Binder mutations at the AP-3 sigma subunit interface

This site asks a binder to satisfy the backbone hydrogen bonds of an exposed strand edge, cover a neighboring hydrophobic patch, and accommodate the lysines and arginines around both. The target is the sigma subunit of the AP-3 complex from Schizosaccharomyces pombe, and the binder is a 64-residue miniprotein. Nothing here has been assayed, so all structures and effects on binding are model predictions.

Target sequence: MIYAVFIFNNKGKPRLTKFYTPIDESIQQKLIGDIYAAVSTRPPTACNFLESNLIAGKNRIIYRQYATLYFVFVVDEGESELGILDLIQVFVEALDRCFNNVCELDLVFKFQEIHAILAEVVSGGLVLETNLNEIVLAAQNQMPKTKRSNAMPFSNTLSSFATRF

Starting binder: MLTVRYLGNDEFRVFVSKNEFFDVDKNEPEMVLYLNRDGILEFEKDGEISYFRYDEEKGVYVEL

At the start, binder residues 19 to 23 pair with the target backbone between P14 and F19. Binder V16, F22, V24 and M31 cover the helical patch formed by target V108, F109 and F111. Mutations always refer to the binder, and each design is built from and compared with the baseline, meaning the best design so far.

Design 1, N19Y/E42Q/K45L, has higher predicted affinity and becomes the baseline. Binder Y19 keeps the backbone hydrogen bond and packing with target F19 and also reaches target P22. Binder L45 lies against target F109 and F111 as the lysine did, while position 42 makes no lasting contact. Extra nonpolar burial is a plausible reason, though no mutation is isolated.

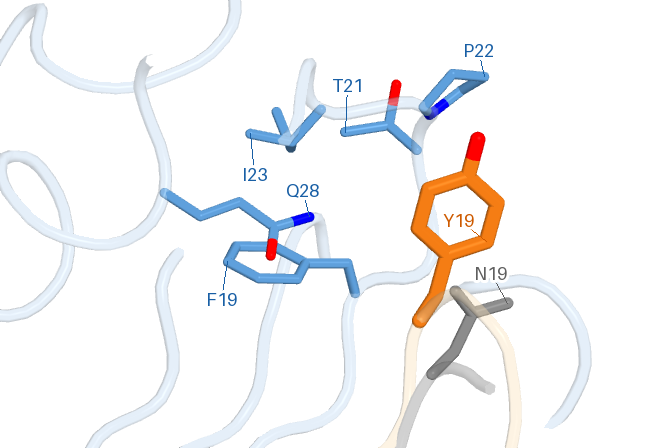
N19Y near target F19, P22 and I23, with the old side chain gray, the new one orange and target residues blue. Throughout, dashed lines are the polar contacts of just the one model drawn; a bond that most other predictions lack is treated as absent in the text.

Design 2, M31R/G39K, is computed to be strongly favorable, and both mutations carry forward. In the binder helix, R31 keeps target F109 but releases V108, and loop residue K39 grazes target Q112. The binder shifts, bringing its E28 against target L105 and F109 and its V32 against F109, while its L2 and L45 leave target F111. The gain may come from this reseating as much as from either side chain.

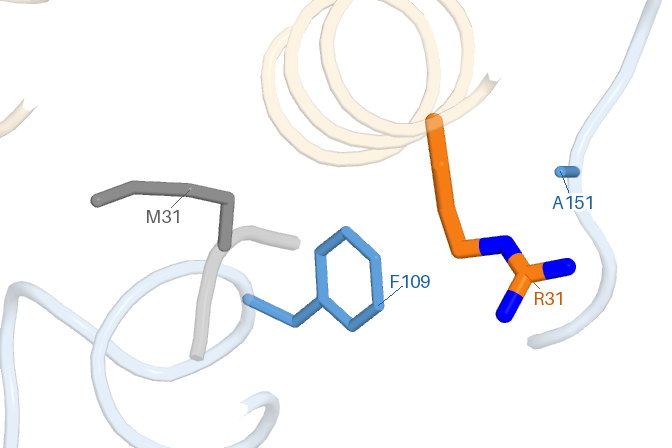
M31R beside target F109 and A151, with the old binder overlaid on the new pose.

Design 3, N27E, leaves predicted affinity about the same and is not kept. Neither side chain at this helix position holds a target contact, so the added charge presumably has little to act on.

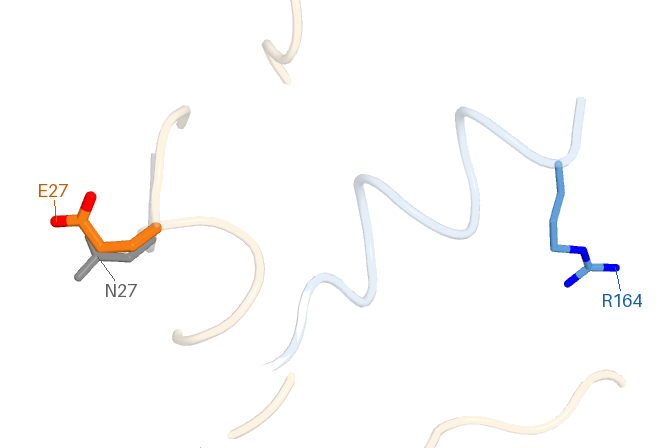
N27E shown with target R164.

Design 4, F12T/L35F/E56D, is strongly disfavored by the calculation and is dropped. In the baseline, binder L35 rests on target F109, E56 forms a salt bridge with target R148, and F12 has no stable partner. The mutant cannot be placed reliably. Crowding at 35, a shorter acid at 56 or a weakened binder strand at 12 could each contribute.

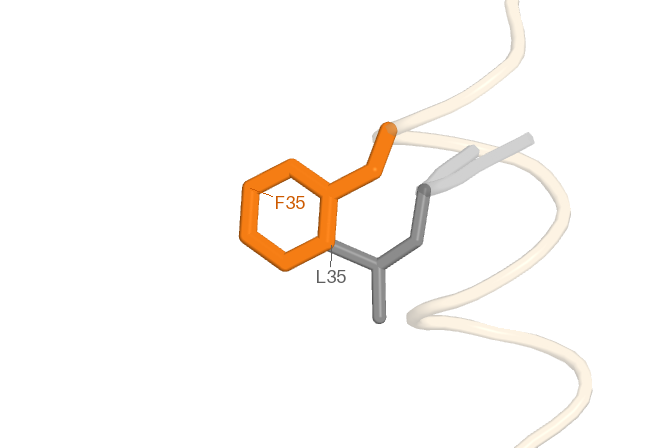
L35F with the old binder overlaid on the new pose and no target residue near enough to draw.

With design 5, V32Y, predicted affinity decreases sharply, so valine stays. Binder V32 sits on the helix face that meets target F109, and tyrosine leaves no trustworthy binding arrangement. The likely inference is that this spot has no room for a large ring with a polar tip.

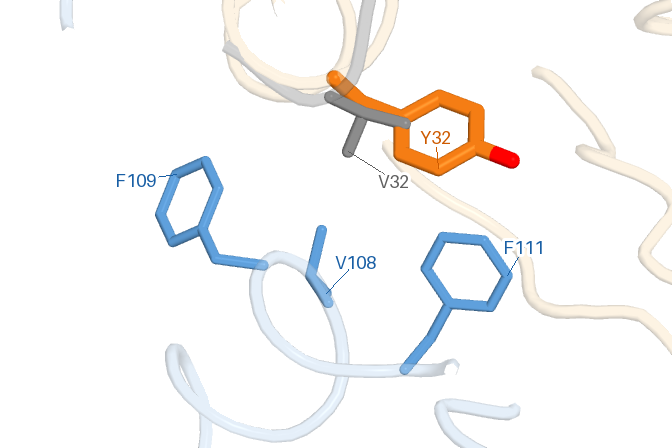
V32Y beside target V108, F109 and F111.

Design 6, E20H/F22G, is computed to be highly unfavorable and is discarded. Both residues lie in the binder's pairing strand. E20 forms a salt bridge with target K18 and a hydrogen bond with target H115, while F22 nestles among target R15, V108 and F111. The mutant's placement is uncertain, but it gives up a charge pair and an aromatic anchor, and glycine generally destabilizes strands.

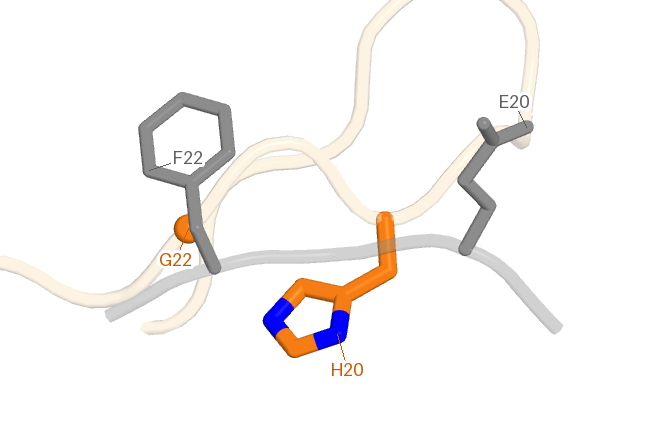
E20H/F22G with the old binder overlaid on the new pose and no target residue within drawing range.

Design 7, L45E, gives slightly higher predicted affinity and becomes the baseline. Since the shift, this strand leucine has had no steady partner, whereas glutamate just reaches target R164. Weak electrostatic attraction would fit the small gain, although no salt bridge is established.

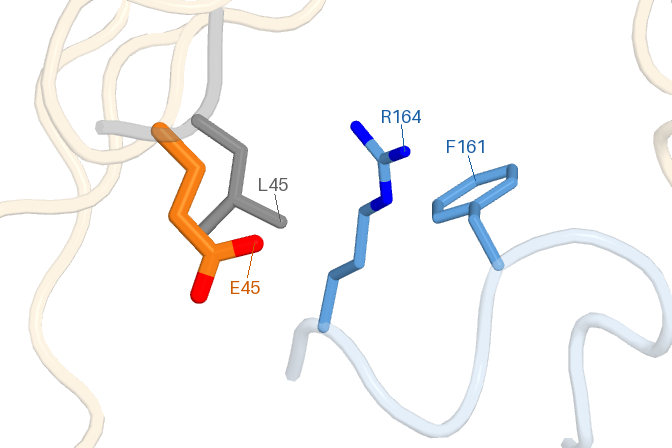
L45E near target F161 and R164.

In design 8, Y19E/R31A/E45K, predicted affinity is much lower, and the baseline stands. Binder E19 retains its backbone bond but loses target P22. Binder A31 still touches target F109 but gives up M152 and the N150 backbone, which arginine now engages in the target's C-terminal tail. Binder K45 regains target F109 and F111 but sits near the like charge of target K147. The pose also shifts, and lost packing cannot be separated from possible repulsion.

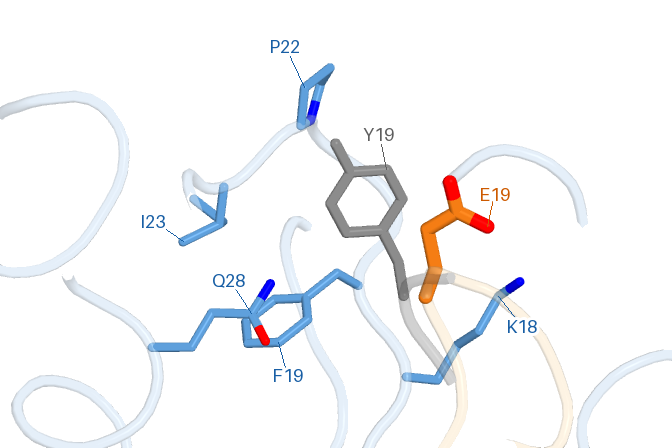
Y19E near target K18, F19 and P22.

The calculation strongly disfavors design 9, L35H/R37Q, which is set aside. Binder L35 had covered target F109 and N150, and R37 had hydrogen bonded to the target S149 backbone. Neither replacement holds a contact, and the binder slides. Any relief from removing a positive charge near target R148 appears to be outweighed, perhaps because polar histidine is a poor substitute for leucine on the aromatic patch.

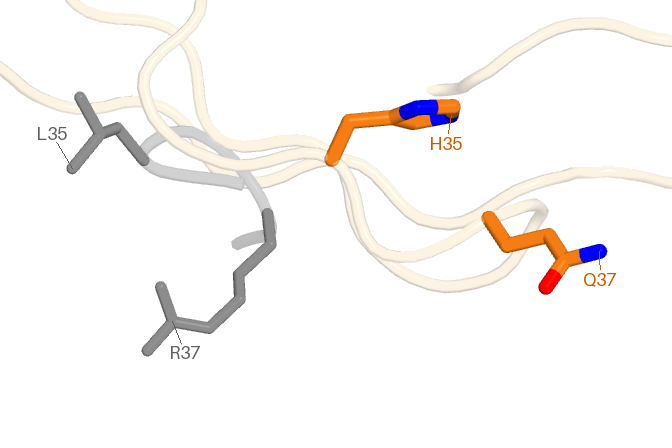
L35H/R37Q with the old binder overlaid on the new pose and no target residue close enough to show.

Design 10, F12L/R31L, brings a large decrease in predicted affinity and is also dropped. Binder L12 still meets target F165, as phenylalanine does in the current baseline. Binder L31 contacts target V108 and F109 but loses M152 and the N150 backbone bond. Branched leucine may lack the reach to join the patch to the tail, though the smaller residue at 12 could matter too.

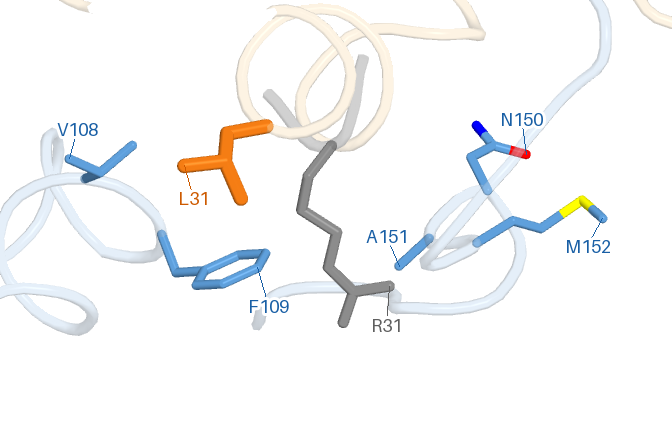
R31L among target V108, F109, N150 and M152.

Design 11, V32I/F43Y/V60E, is computed to be roughly neutral and is not adopted. Binder I32 adds target V108 to its F109 contact, Y43 keeps target F165 but loses R164, and E60 trades a glancing contact with target T157 for S160. In this combination, position 32 seems to accept a modest aliphatic enlargement.

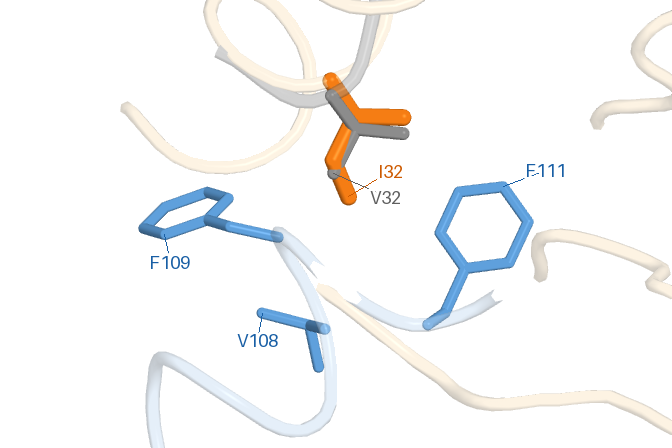
V32I beside target V108, F109 and F111.

For design 12, F43Y alone, predicted affinity is essentially unchanged, and phenylalanine stays. This strand residue again keeps target F165 and releases R164, which binder Y6 and F12 pick up. Contacts with target F161 fall away, suggesting that the tail rearranges without net benefit.

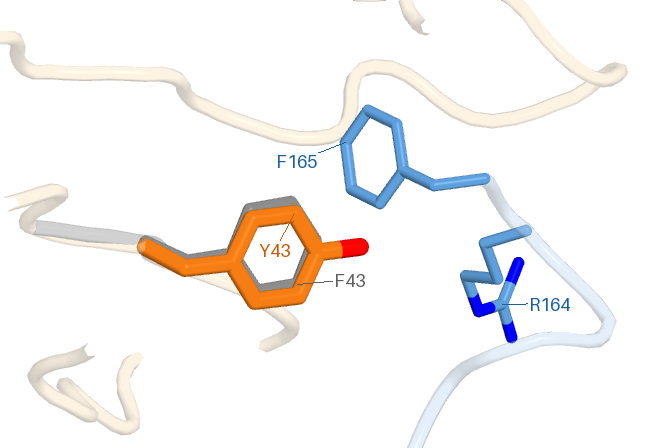
F43Y beside target R164 and F165.

Design 13, E30R/S50Q, is neither favored nor disfavored, so the baseline holds. Binder R30 turns marginal contacts with target M152 and N156 into fuller packing and bonds to the N156 backbone. Binder Q50 loses serine's hydrogen bond to target R164 and only brushes T163. The effects may cancel, or both may be small.

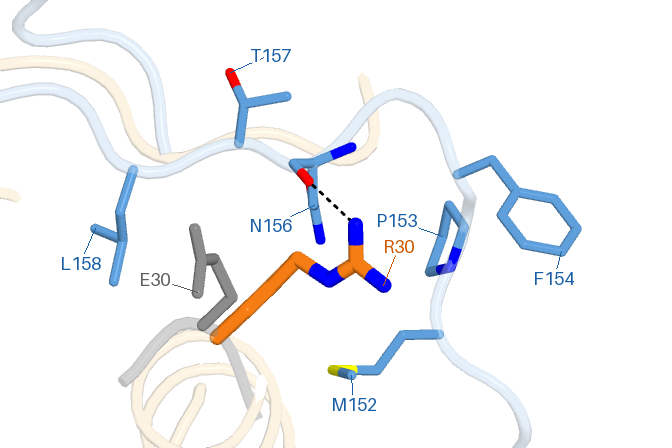
E30R near target M152, F154 and N156.

Design 14, R5K/R31M/Y34K, has about the same predicted affinity and is not carried forward. Binder K5 preserves the salt bridge to target E25. Binder M31 loses the N150 hydrogen bond on the target but still spans its F109 and M152, adding F154. Binder K34 bonds to the backbone of target P153 in place of A151. Arginine at 31 therefore looks replaceable here, which cautions against crediting it alone for design 2.

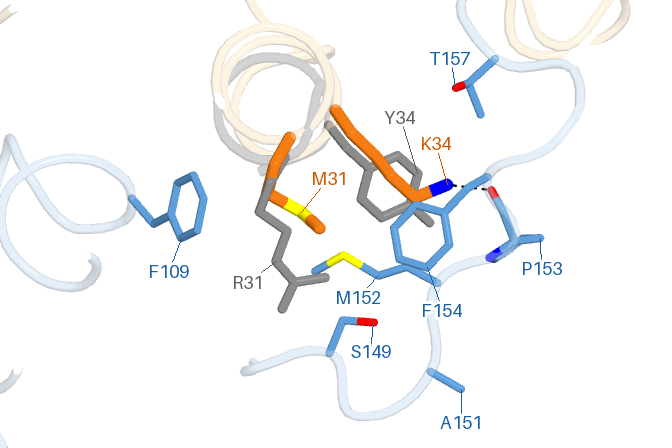
R31M/Y34K near target F109, M152, P153 and F154.

Predicted affinity decreases steeply for design 15, F21V/E30T, and it is rejected. Binder F21 had paired with the target T17 backbone while its ring lay among target T17, F19, Q28 and I32. The binder now docks differently, with V21 on target V108, F109 and F111 and T30 out of contact. Since the glutamate at 30 made only faint contacts, loss of the ring is the likelier cause, though it is not tested alone.

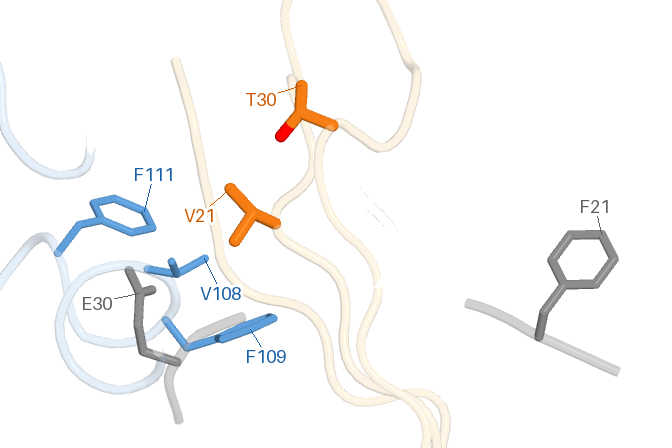
F21V/E30T with target V108, F109 and F111, the old binder overlaid on the new pose.

Design 16, D25Y/Y34I/E63T, is computed to be very unfavorable and is not kept. It removes binder D25's salt bridge with target K13, along with the Y34 side chain that lay along target A151, M152 and P153. Binder E63 had no lasting contact. No dependable pose emerges, so blaming the lost charge pair or a beta-branched residue in the helix remains conjecture.

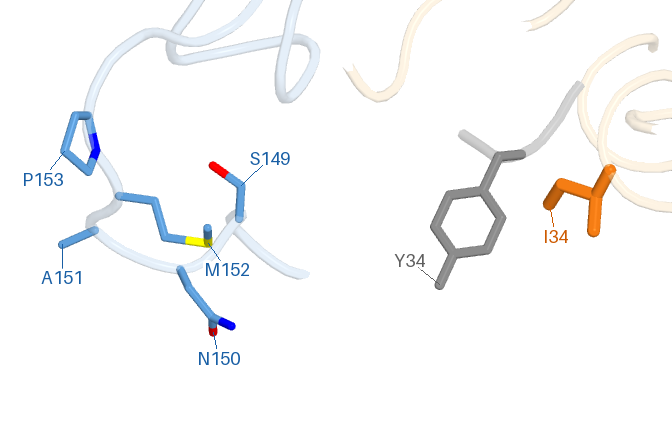
Y34I near target A151, M152 and P153.

Design 17, Y19G/R31M/Y34F, makes little difference to predicted affinity, and the baseline remains. Binder G19 keeps the backbone bond to target F19 despite losing its packing. Binder M31 again spans target F109 and M152, and F34 keeps tyrosine's packing without the hydrogen bond. Neither the ring at 19 nor the hydroxyl at 34 appears essential in this combination.

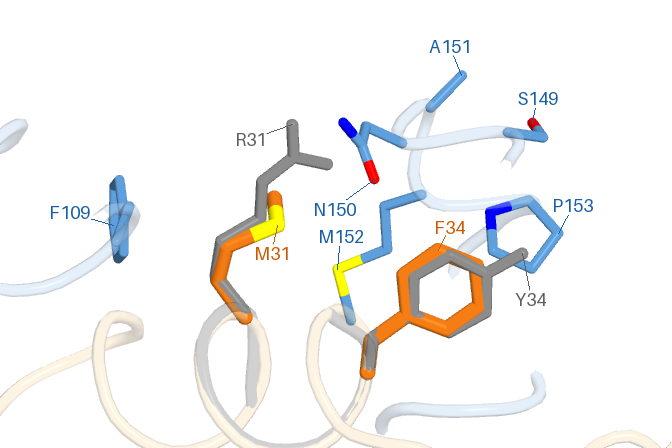
R31M/Y34F beside target F109, A151, M152 and P153.

Design 18, Y34R/E63K, comes out level in the calculation and is not retained. Binder R34 contacts target A151 and M152 but loses P153 and the backbone bond, while K63 stays off the interface. Arginine's long aliphatic stem may partly stand in for the ring.

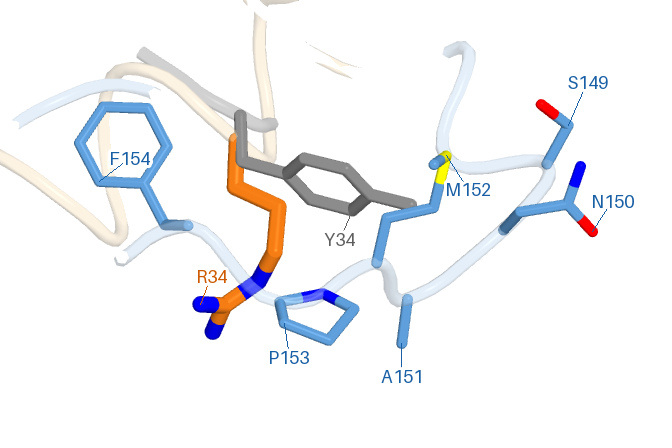
Y34R near target A151, M152 and P153.

With design 19, F12Y, predicted affinity holds steady, so the baseline is unchanged. Binder Y12 keeps target F165 and adds packing and a hydrogen bond to the backbone of target R164. The extra contacts do not explain the flat result.

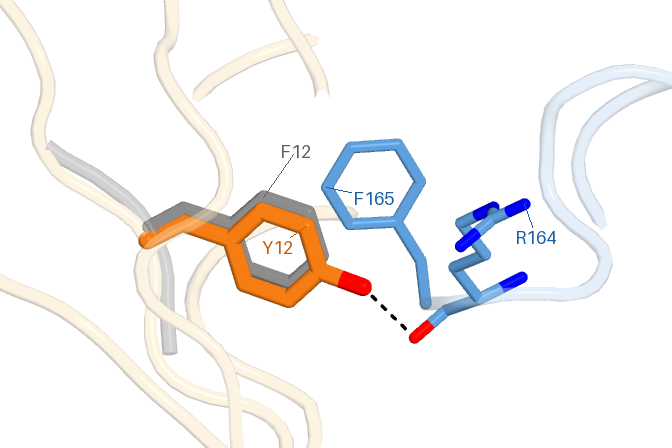
F12Y beside target R164 and F165.

The best design overall is design 7, carrying N19Y/M31R/G39K/E42Q/K45E relative to the start. Its predicted affinity is far higher than the starting binder's, and its interface is modelled with confidence.

Final binder: MLTVRYLGNDEFRVFVSKYEFFDVDKNEPERVLYLNRDKILQFEEDGEISYFRYDEEKGVYVEL

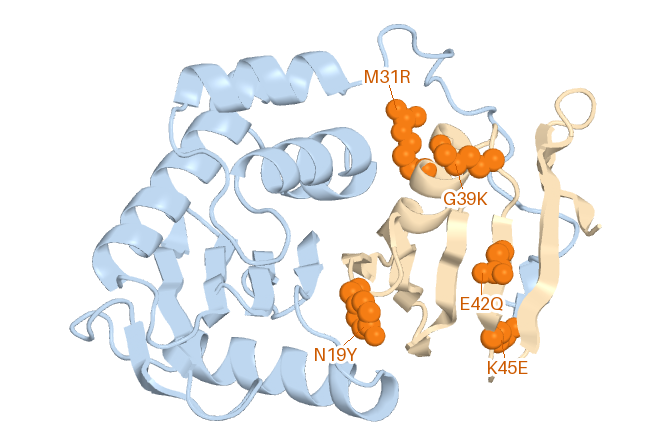
The whole final complex, with the target pale blue, the binder pale orange and side chains that differ from the start as orange spheres.

The predictions favor a binder that pairs its strand with the target's edge and supports it with aromatic side chains: F21 toward target F19 and I32, and F22 toward target R15, V108 and F111. They also favor keeping acids opposite the basic rim, with binder E20 at target K18, E11 and D25 at target K13, and E28 at target R15. This evidence comes from modelled contacts and combined mutations, so individual contributions remain uncertain.

On the binder helix, the calculation favors aliphatic residues around target F109, namely valine or isoleucine at 32 and leucine at 35. Position 31 does best with a long, flexible arginine or methionine that also reaches target M152. Position 34 accepts an aromatic or long basic side chain, an acid at 45 is slightly favored, and position 19 seems to serve mainly through its backbone. The changes to avoid are tyrosine at 32 and, less certainly, smaller residues at 21 or 22, alanine or leucine at 31, rings at 35, and loss of the rim acids. Further contacts with the target's tail bring little predicted return.